Side-chain swaps in a nanobody against an excinuclease domain protein

The target is the Excinuclease ABC C subunit domain protein from Cyanobacteriota.

Target sequence: MPTNDSDLQIQARRILDAIAFIPFEQCQPLTRGFETIPARPGIYAIRHRTDGLLYIGKTKSLRGRFSGGHKAFLWAWLDKYSAEDIRIAVQTISHWQNPALLLELEAIILRATEPPYNVQIPTEM

Starting nanobody, numbered sequentially rather than by an antibody scheme: QLQLVESGGGLVQAGGSMRLSCAASRNSGAIVDGWHRQAPGKQRELVAKIIGMFAIYADSVKGRFTISRDNTKNTVYLQMNSLKVEDTAVYYCAAKEKFFARAYWGQGTQVTVSS

The two are predicted to dock like this:
Amino acid sequence: MPTNDSDLQIQARRILDAIAFIPFEQCQPLTRGFETIPARPGIYAIRHRTDGLLYIGKTKSLRGRFSGGHKAFLWAWLDKYSAEDIRIAVQTISHWQNPALLLELEAIILRATEPPYNVQIPTEM
Amino acid sequence: QLQLVESGGGLVQAGGSMRLSCAASRNSGAIVDGWHRQAPGKQRELVAKIIGMFAIYADSVKGRFTISRDNTKNTVYLQMNSLKVEDTAVYYCAAKEKFFARAYWGQGTQVTVSS
Repeated sequence: MPTNDSDLQIQARRILDAIAFIPFEQCQPLTRGFETIPARPGIYAIRHRTDGLLYIGKTKSLRGRFSGGHKAFLWAWLDKYSAEDIRIAVQTISHWQNPALLLELEAIILRATEPPYNVQIPTEM
Repeated sequence: QLQLVESGGGLVQAGGSMRLSCAASRNSGAIVDGWHRQAPGKQRELVAKIIGMFAIYADSVKGRFTISRDNTKNTVYLQMNSLKVEDTAVYYCAAKEKFFARAYWGQGTQVTVSS
């Protein structure tokens, strides 16, 4: 598996294209069973129609991550977002047996995007 | 209070070029990250975004538009080349404060491409 910075940036860009940069209308709406989301390892984004990227995470099971609820949905509710304006985009990761690679890709993506729900919002003084 | 100052825009012939700029007018921690546009009767659509090292373009502008950032001025530029009549729209810059989900929008600047 290539591990140089250029290769990691290419892989990170490919992931971002799939979850953060596709049009909102191509993202999956919130459904009760999440049947269209595969039960496979991957990385995902929670998106808002006009305010953009809210949260990015990784998991061993994409469907499993959403089946029991997700903290980002609570934050979206607190921000008064409507469920119809929230969608999910996912990208399966073929190398789930290499958790170090997944952590590195996630770190690159999070540093670049800084989604508001991934970091506790500090109290302004 | 955060203010986004857009400049550029106006009338240009098809095939021509134009450069837009957008800067935050206060030190609010907001990061200007891109441009959207809205043609009459259409929904606002992404044109270009720059996030970290990544530049993203709508398919309709790839190869013709280039987004860039001057980090020292918190200013984002949109160089628009080979302009088409279809590029006619009001162009809005967007910014986000760190840790805050809501996006901020500029007032918009009209770009009109005539044949």

Every structure here is predicted, and every verdict on binding is computed from those structures, not measured.

What does I51L, in the binder's CDR2 loop, do to predicted affinity, given that I51 rests against target T113? It raises it. The leucine lies against target F21 instead, and binder F54 gains contact with target I108. Moving the side chain's branch point outward may let the loop fit this hydrophobic surface better. This candidate becomes the baseline, the design that further swaps build on.

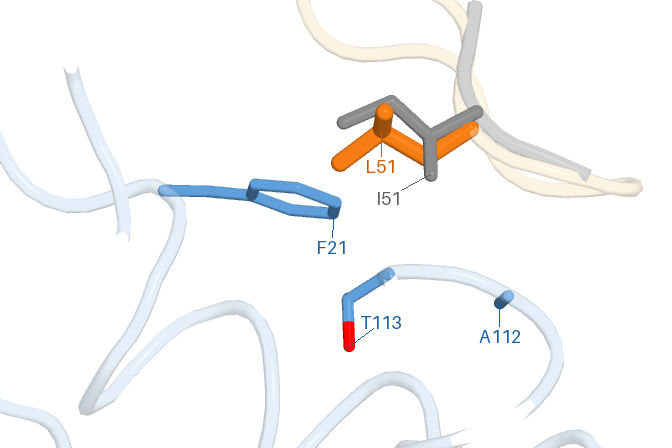
I51L near target F21, A112 and T113, with the old side chain gray, the new one orange and target residues blue. Here and below, any dashes link polar atoms that lie close in one sampled model; the text goes by what most predictions agree on, which may be fewer bonds.

Binder L51 touches target F21, F54 sits against target R13, L16, I108 and A112, and R102 in CDR3 forms a salt bridge with target D51. Do L51F, F54L and R102G together raise predicted binding? They don't; they lower it sharply. No reliable binding pose emerges, and the loss cannot be assigned to any one swap.

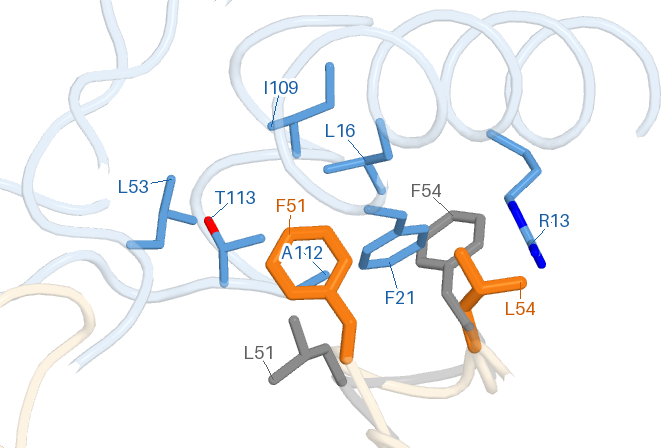
F54L and L51F laid onto the baseline pose, near target R13, L16, F21 and A112.

Besides pairing with target D51, binder R102 hydrogen-bonds to the backbone of target D79 and leans on Y81. With R102V alone, would the modelled complex be more or less stable? Much less stable, with no dependable placement of the binder. Valine probably lacks the reach and positive charge that suit this acidic patch.

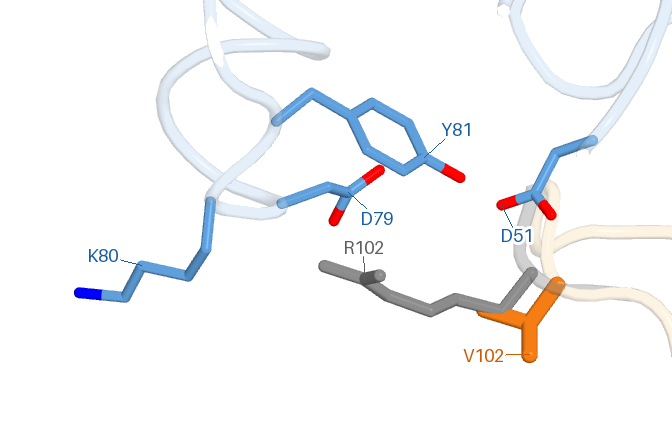
R102V beside target D51, D79, K80 and Y81.

Binder G52 grazes target A112, M53 touches target Q9, and the backbone of A103 hydrogen-bonds to target D51. Do G52N, M53K and A103N strengthen the binder's hold? No, predicted binding gets far weaker. The pose is too uncertain for its contacts to explain why.

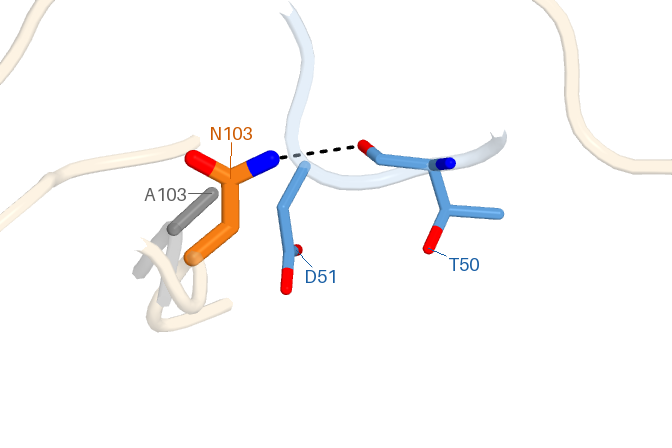
A103N beside target T50 and D51.

Binder L51 rests on target F21, while F99 only brushes target P116 and V119. How should a candidate with L51W and F99S rank in predicted binding? Above the baseline. W51 spans target L16, A20, A112 and T113, and binder K49, F54 and I56 gain contacts with target F21, A12 and L16, respectively. The broad indole plausibly bridges the helices better, though this pair of swaps does not isolate it. Both enter the baseline.

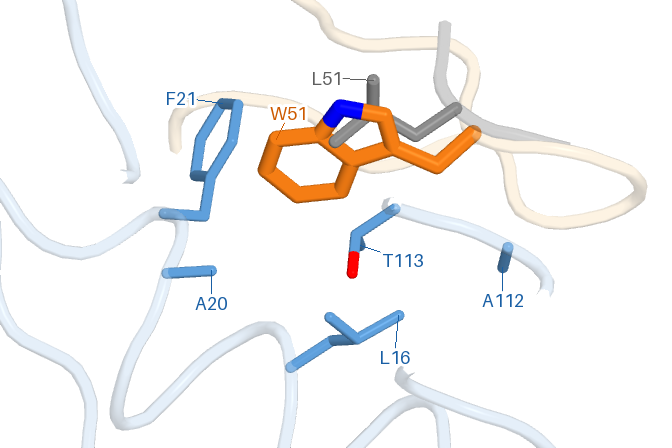
L51W among target L16, A20, F21, A112 and T113.

Binder G52 lies lightly against target A112, S99 against target P116 and V119, and F100 against target P116. Would ordering G52P, S99K and F100P give a better binder? No, a much worse one is predicted, without a settled pose. Prolines restrict the backbone and could distort either loop, but the lysine may also contribute.

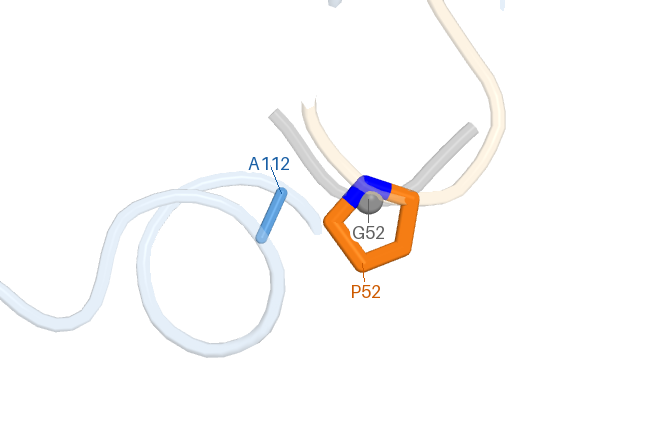
G52P laid onto the baseline pose, beside target A112.

Binder I56 contacts target L16 and F21, S99 skims target P116 and V119, and R102 now simply rests against target D51. What do I56L, S99Y and R102G do to predicted affinity? They lower it greatly, leaving no trustworthy pose. Given the R102V result, losing the arginine is the likeliest cause.

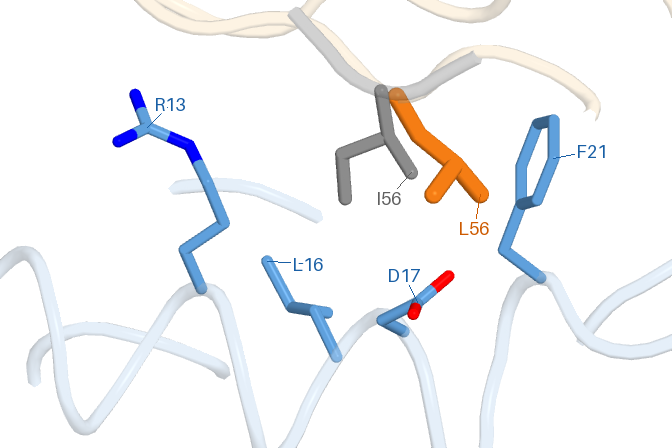
I56L laid onto the baseline pose, near target R13, L16, D17 and F21.

Binder W51 covers target L16, A20, A112 and T113. Does W51L raise predicted binding? It doesn't; it lowers it. Leucine falls back onto target F21, while binder L46 and K49 lose that residue and I56 loses target L16. This single swap isolates the value of tryptophan, whose large ring seems to help seat its neighbours too. W51 stays.

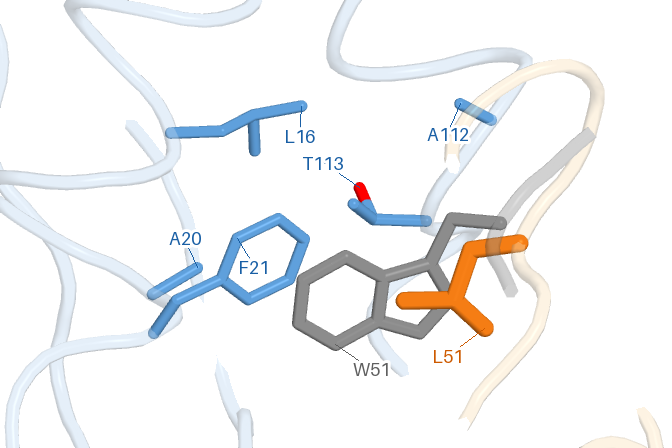
W51L among target L16, A20, F21, A112 and T113.

Binder A101 nestles against target Y81, P116 and Y117. With A101P, would the modelled complex be more or less stable? About equally stable. Proline touches the same residues, suggesting that another compact, nonpolar side chain fits but adds little. The baseline keeps alanine.

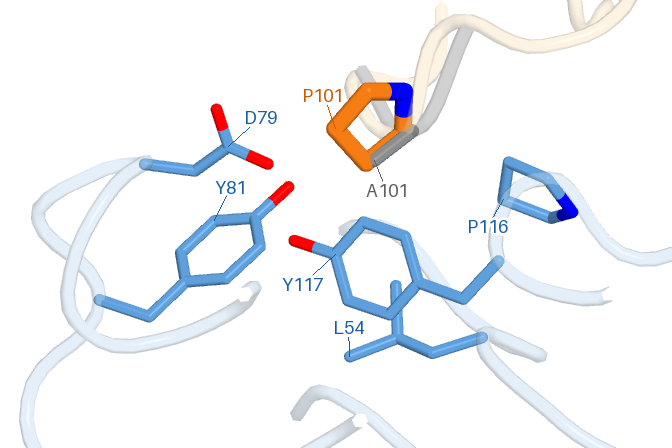
A101P near target Y81, P116 and Y117.

Binder W51 lies across target L16, A20, A112 and T113, and R102 meets target D51. Do W51L and R102G tighten the binder's hold? No, computed binding gets far weaker, and the binder has no clear placement. W51L alone costs less, so removing the arginine probably adds to the damage.

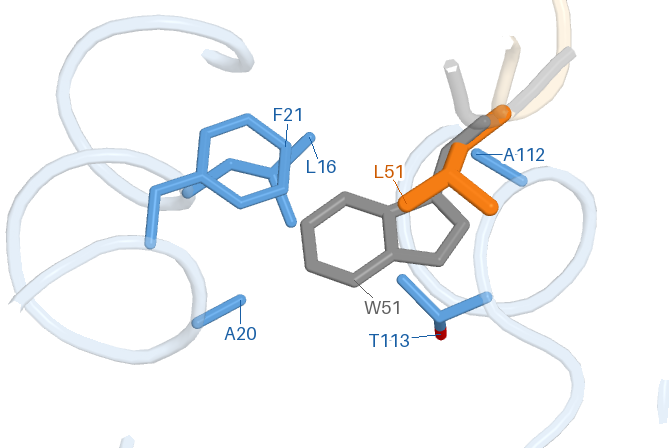
W51L near target L16, A20, F21, A112 and T113.

Binder F54 is surrounded by target Q9, A12, R13, L16, I108 and A112, whereas G52 just reaches target A112 and S99 brushes target P116 and V119. Where should a candidate with G52L, F54I and S99A rank in predicted binding? Far below the baseline. No convincing pose forms. Loss of the aromatic ring and crowding at binder position 52 are both plausible causes.

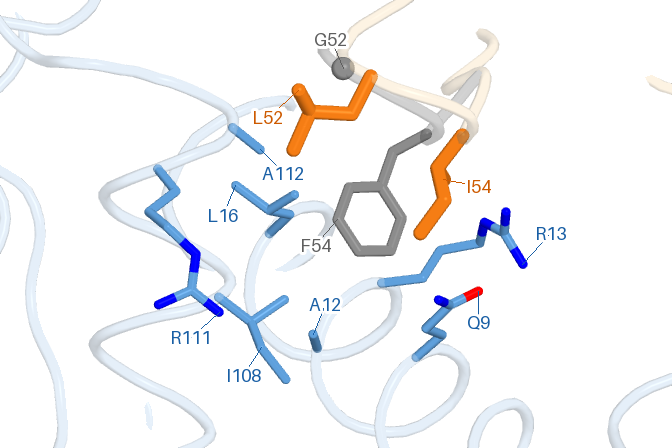
F54I and G52L laid onto the baseline pose, near target R13, L16, I108 and A112.

Would ordering W51I and R102G, which replace the binder's ring on target L16, A20, A112 and T113 and its arginine on target D51, give a better binder? No, the prediction is for a far worse one, with its position unresolved. The starting design does adopt a pose with I51, which again casts suspicion on the loss of R102.

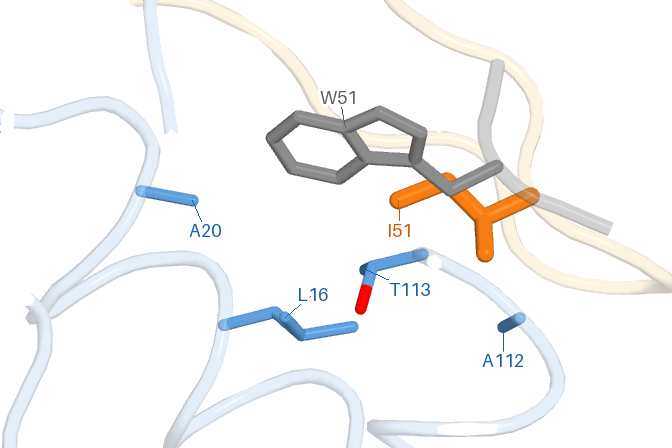
W51I among target L16, A20, A112 and T113.

What does A101D do to predicted affinity, where the binder's alanine meets target Y81, P116 and Y117? It lowers it steeply, and no reliable pose remains. Burying a carboxylate among these rings is probably costly, and nearby target D79 may repel it.

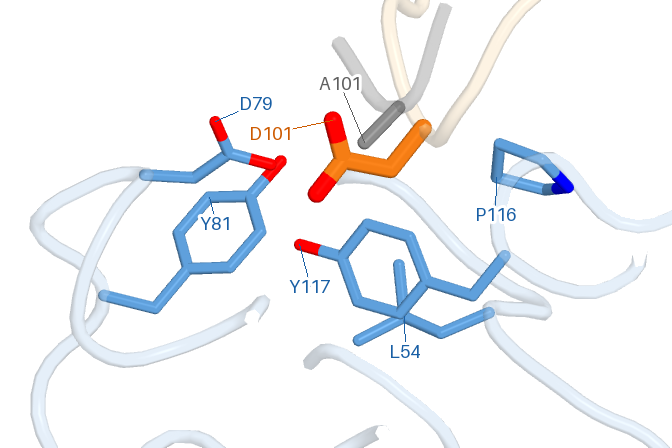
A101D laid onto the baseline pose, near target D79, Y81, P116 and Y117.

Binder G52 grazes target A112, A101 sits against target Y81, P116 and Y117, and R102 contacts target D51. Do G52E, A101L and R102D raise predicted binding? They don't; it drops a long way, and the pose becomes uncertain. An aspartate facing target D51 would be expected to repel it, though either of the other swaps could also crowd the interface.

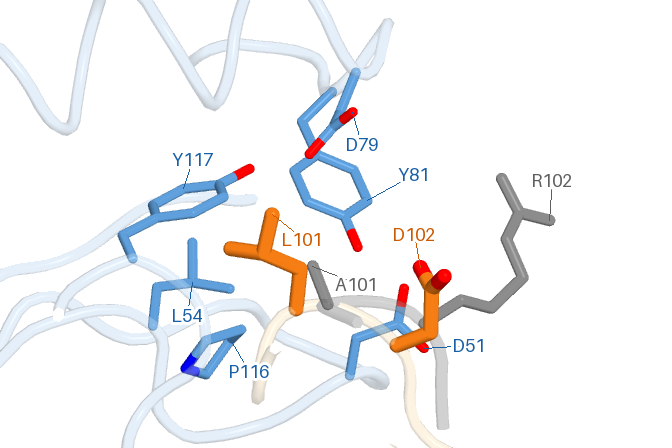
A101L and R102D laid onto the baseline pose, near target D51, D79, Y81 and Y117.

Binder W51 and F54 share the surface around target L16 and A112, and A103 touches target D51 and bonds to it through the backbone. With W51L, F54Y and A103N, would the modelled complex be more or less stable? Much less stable, although a pose survives. L51 touches target F21 and T113, while Y54 meets target R13, L16, F21 and A112 but loses Q9, A12 and I108. Binder L46 and K49 lose target F21, and M53 loses target Q9. New hydrogen bonds, including one from N103 to the backbone of target T50, apparently cannot make up for the poorer packing.

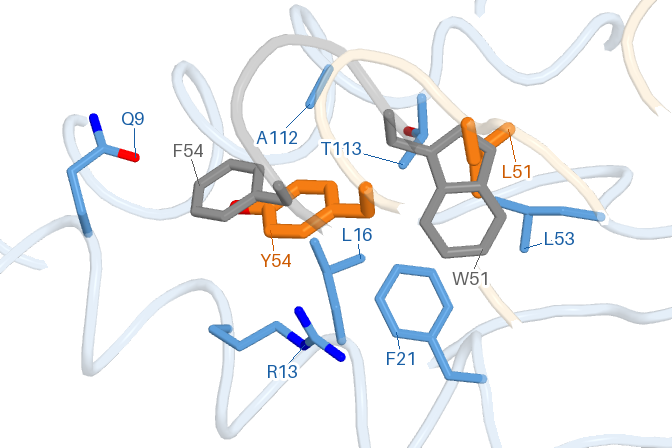
F54Y and W51L near target R13, L16, F21, A112 and T113.

Binder I56 contacts target L16 and F21, S99 skims target P116 and V119, and A103 bonds to target D51. Do I56L, S99F and A103N strengthen the binder's hold? Yes, predicted binding is stronger. L56 adds target D17, F99 lies against target V119 and Q120, and N103 keeps target D51 while hydrogen-bonding to the backbone of T50. Binder W51 also reaches target L53. Extra packing and the added bond may both help, but no swap can take sole credit. All three enter the baseline.

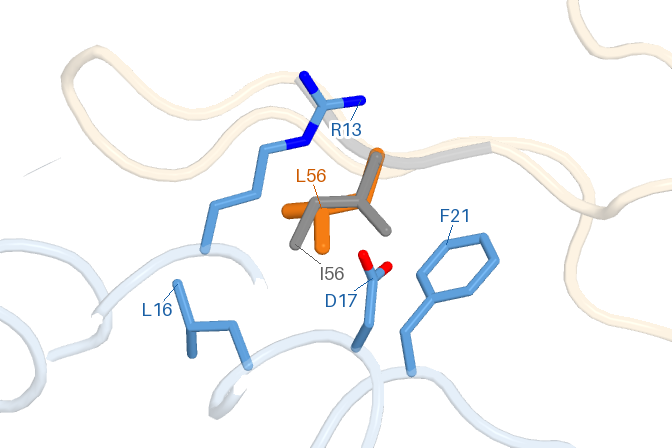
I56L near target R13, L16, D17 and F21.

Binder F54 fills the site around target A12, L16 and I108, F99 rests on target V119 and Q120, and A101 meets target Y81, P116 and Y117. How should a candidate with F54Y, F99W and A101N rank in predicted binding? Far below the baseline, with no dependable pose. Added polarity at binder position 54 or 101 would fit earlier losses, but these swaps are not separated.

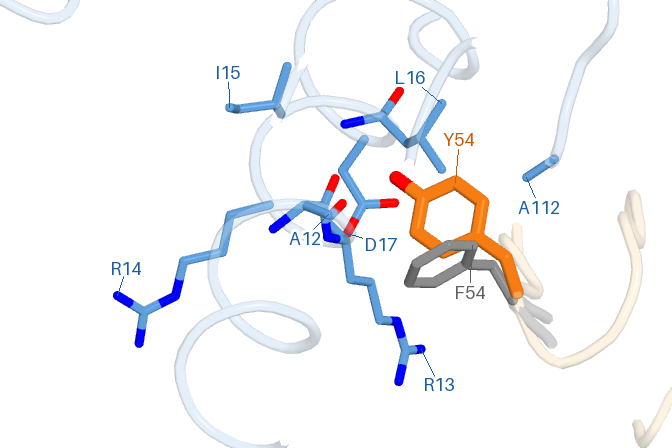
F54Y laid onto the baseline pose, near target A12, R13, L16 and A112.

Binder Y57 makes only glancing contact with target R13 and F21. Would ordering Y57V give a better binder? No, an equivalent one is predicted. Valine still brushes target F21, so the ring probably contributes little at this edge. The baseline keeps tyrosine.

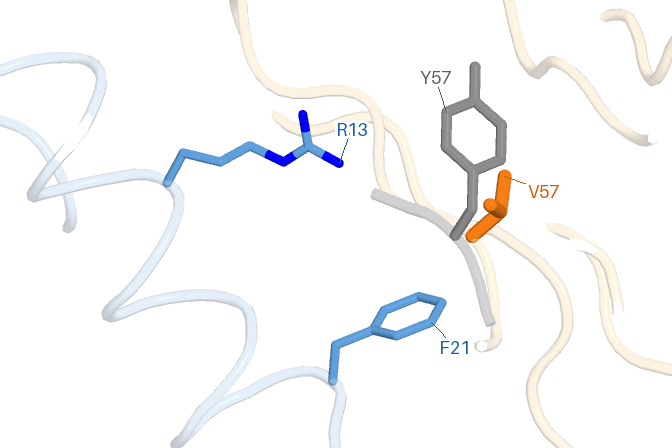
Y57V beside target R13 and F21.

Binder G52 and A58 lightly touch target A112 and F21, respectively, and A101 is tucked against target Y81, P116 and Y117. What do G52L, A58G and A101W do to predicted affinity? They lower it greatly, and the binder cannot be placed with confidence. Large side chains at binder position 52 or 101 may simply lack room.

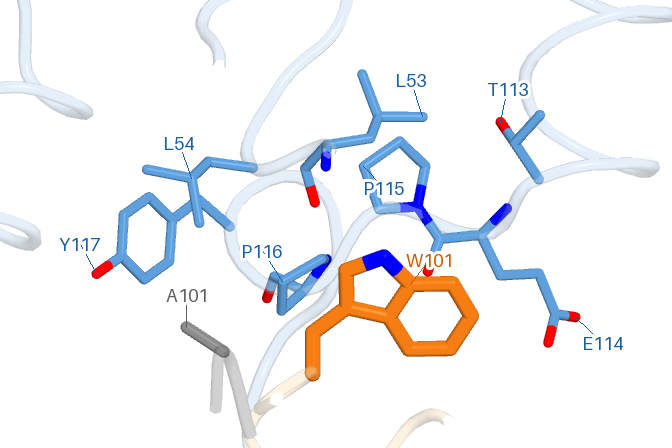
A101W laid onto the baseline pose, near target L53, L54, P116 and Y117.

The best design overall is the baseline formed by adding I56L, S99F and A103N. It differs from the start by I51W, I56L and A103N, ranks far above it in predicted binding, and has a confidently modelled interface.

Its sequence is: QLQLVESGGGLVQAGGSMRLSCAASRNSGAIVDGWHRQAPGKQRELVAKIWGMFALYADSVKGRFTISRDNTKNTVYLQMNSLKVEDTAVYYCAAKEKFFARNYWGQGTQVTVSS

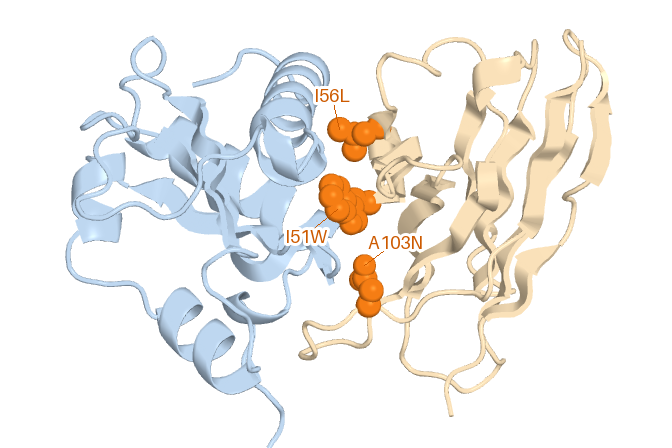
The whole final complex, with the target pale blue, the binder pale orange and side chains that differ from the start as orange spheres.

Against this target, the predictions favor a hydrophobic CDR2 laid across the helices that bear target L16, F21 and A112. Binder position 51 does best with tryptophan, and leucine is preferred to isoleucine. Phenylalanine at 54 reaches target A12, L16 and I108, and every candidate replacing it fares badly, though always with other swaps present.

In CDR3, the predictions favor arginine at binder position 102, facing target D51 and D79, and a compact nonpolar residue at 101, alanine or proline, against target Y81, P116 and Y117. Binder L56, F99 and N103 are favored as a group, while position 57 accepts valine as well as tyrosine.

The clearest things to avoid in the binder are losing R102, placing a negative charge at 101 and shrinking W51. The predictions also lean toward keeping G52 and avoiding bulk at 101, although that evidence comes only from combined swaps.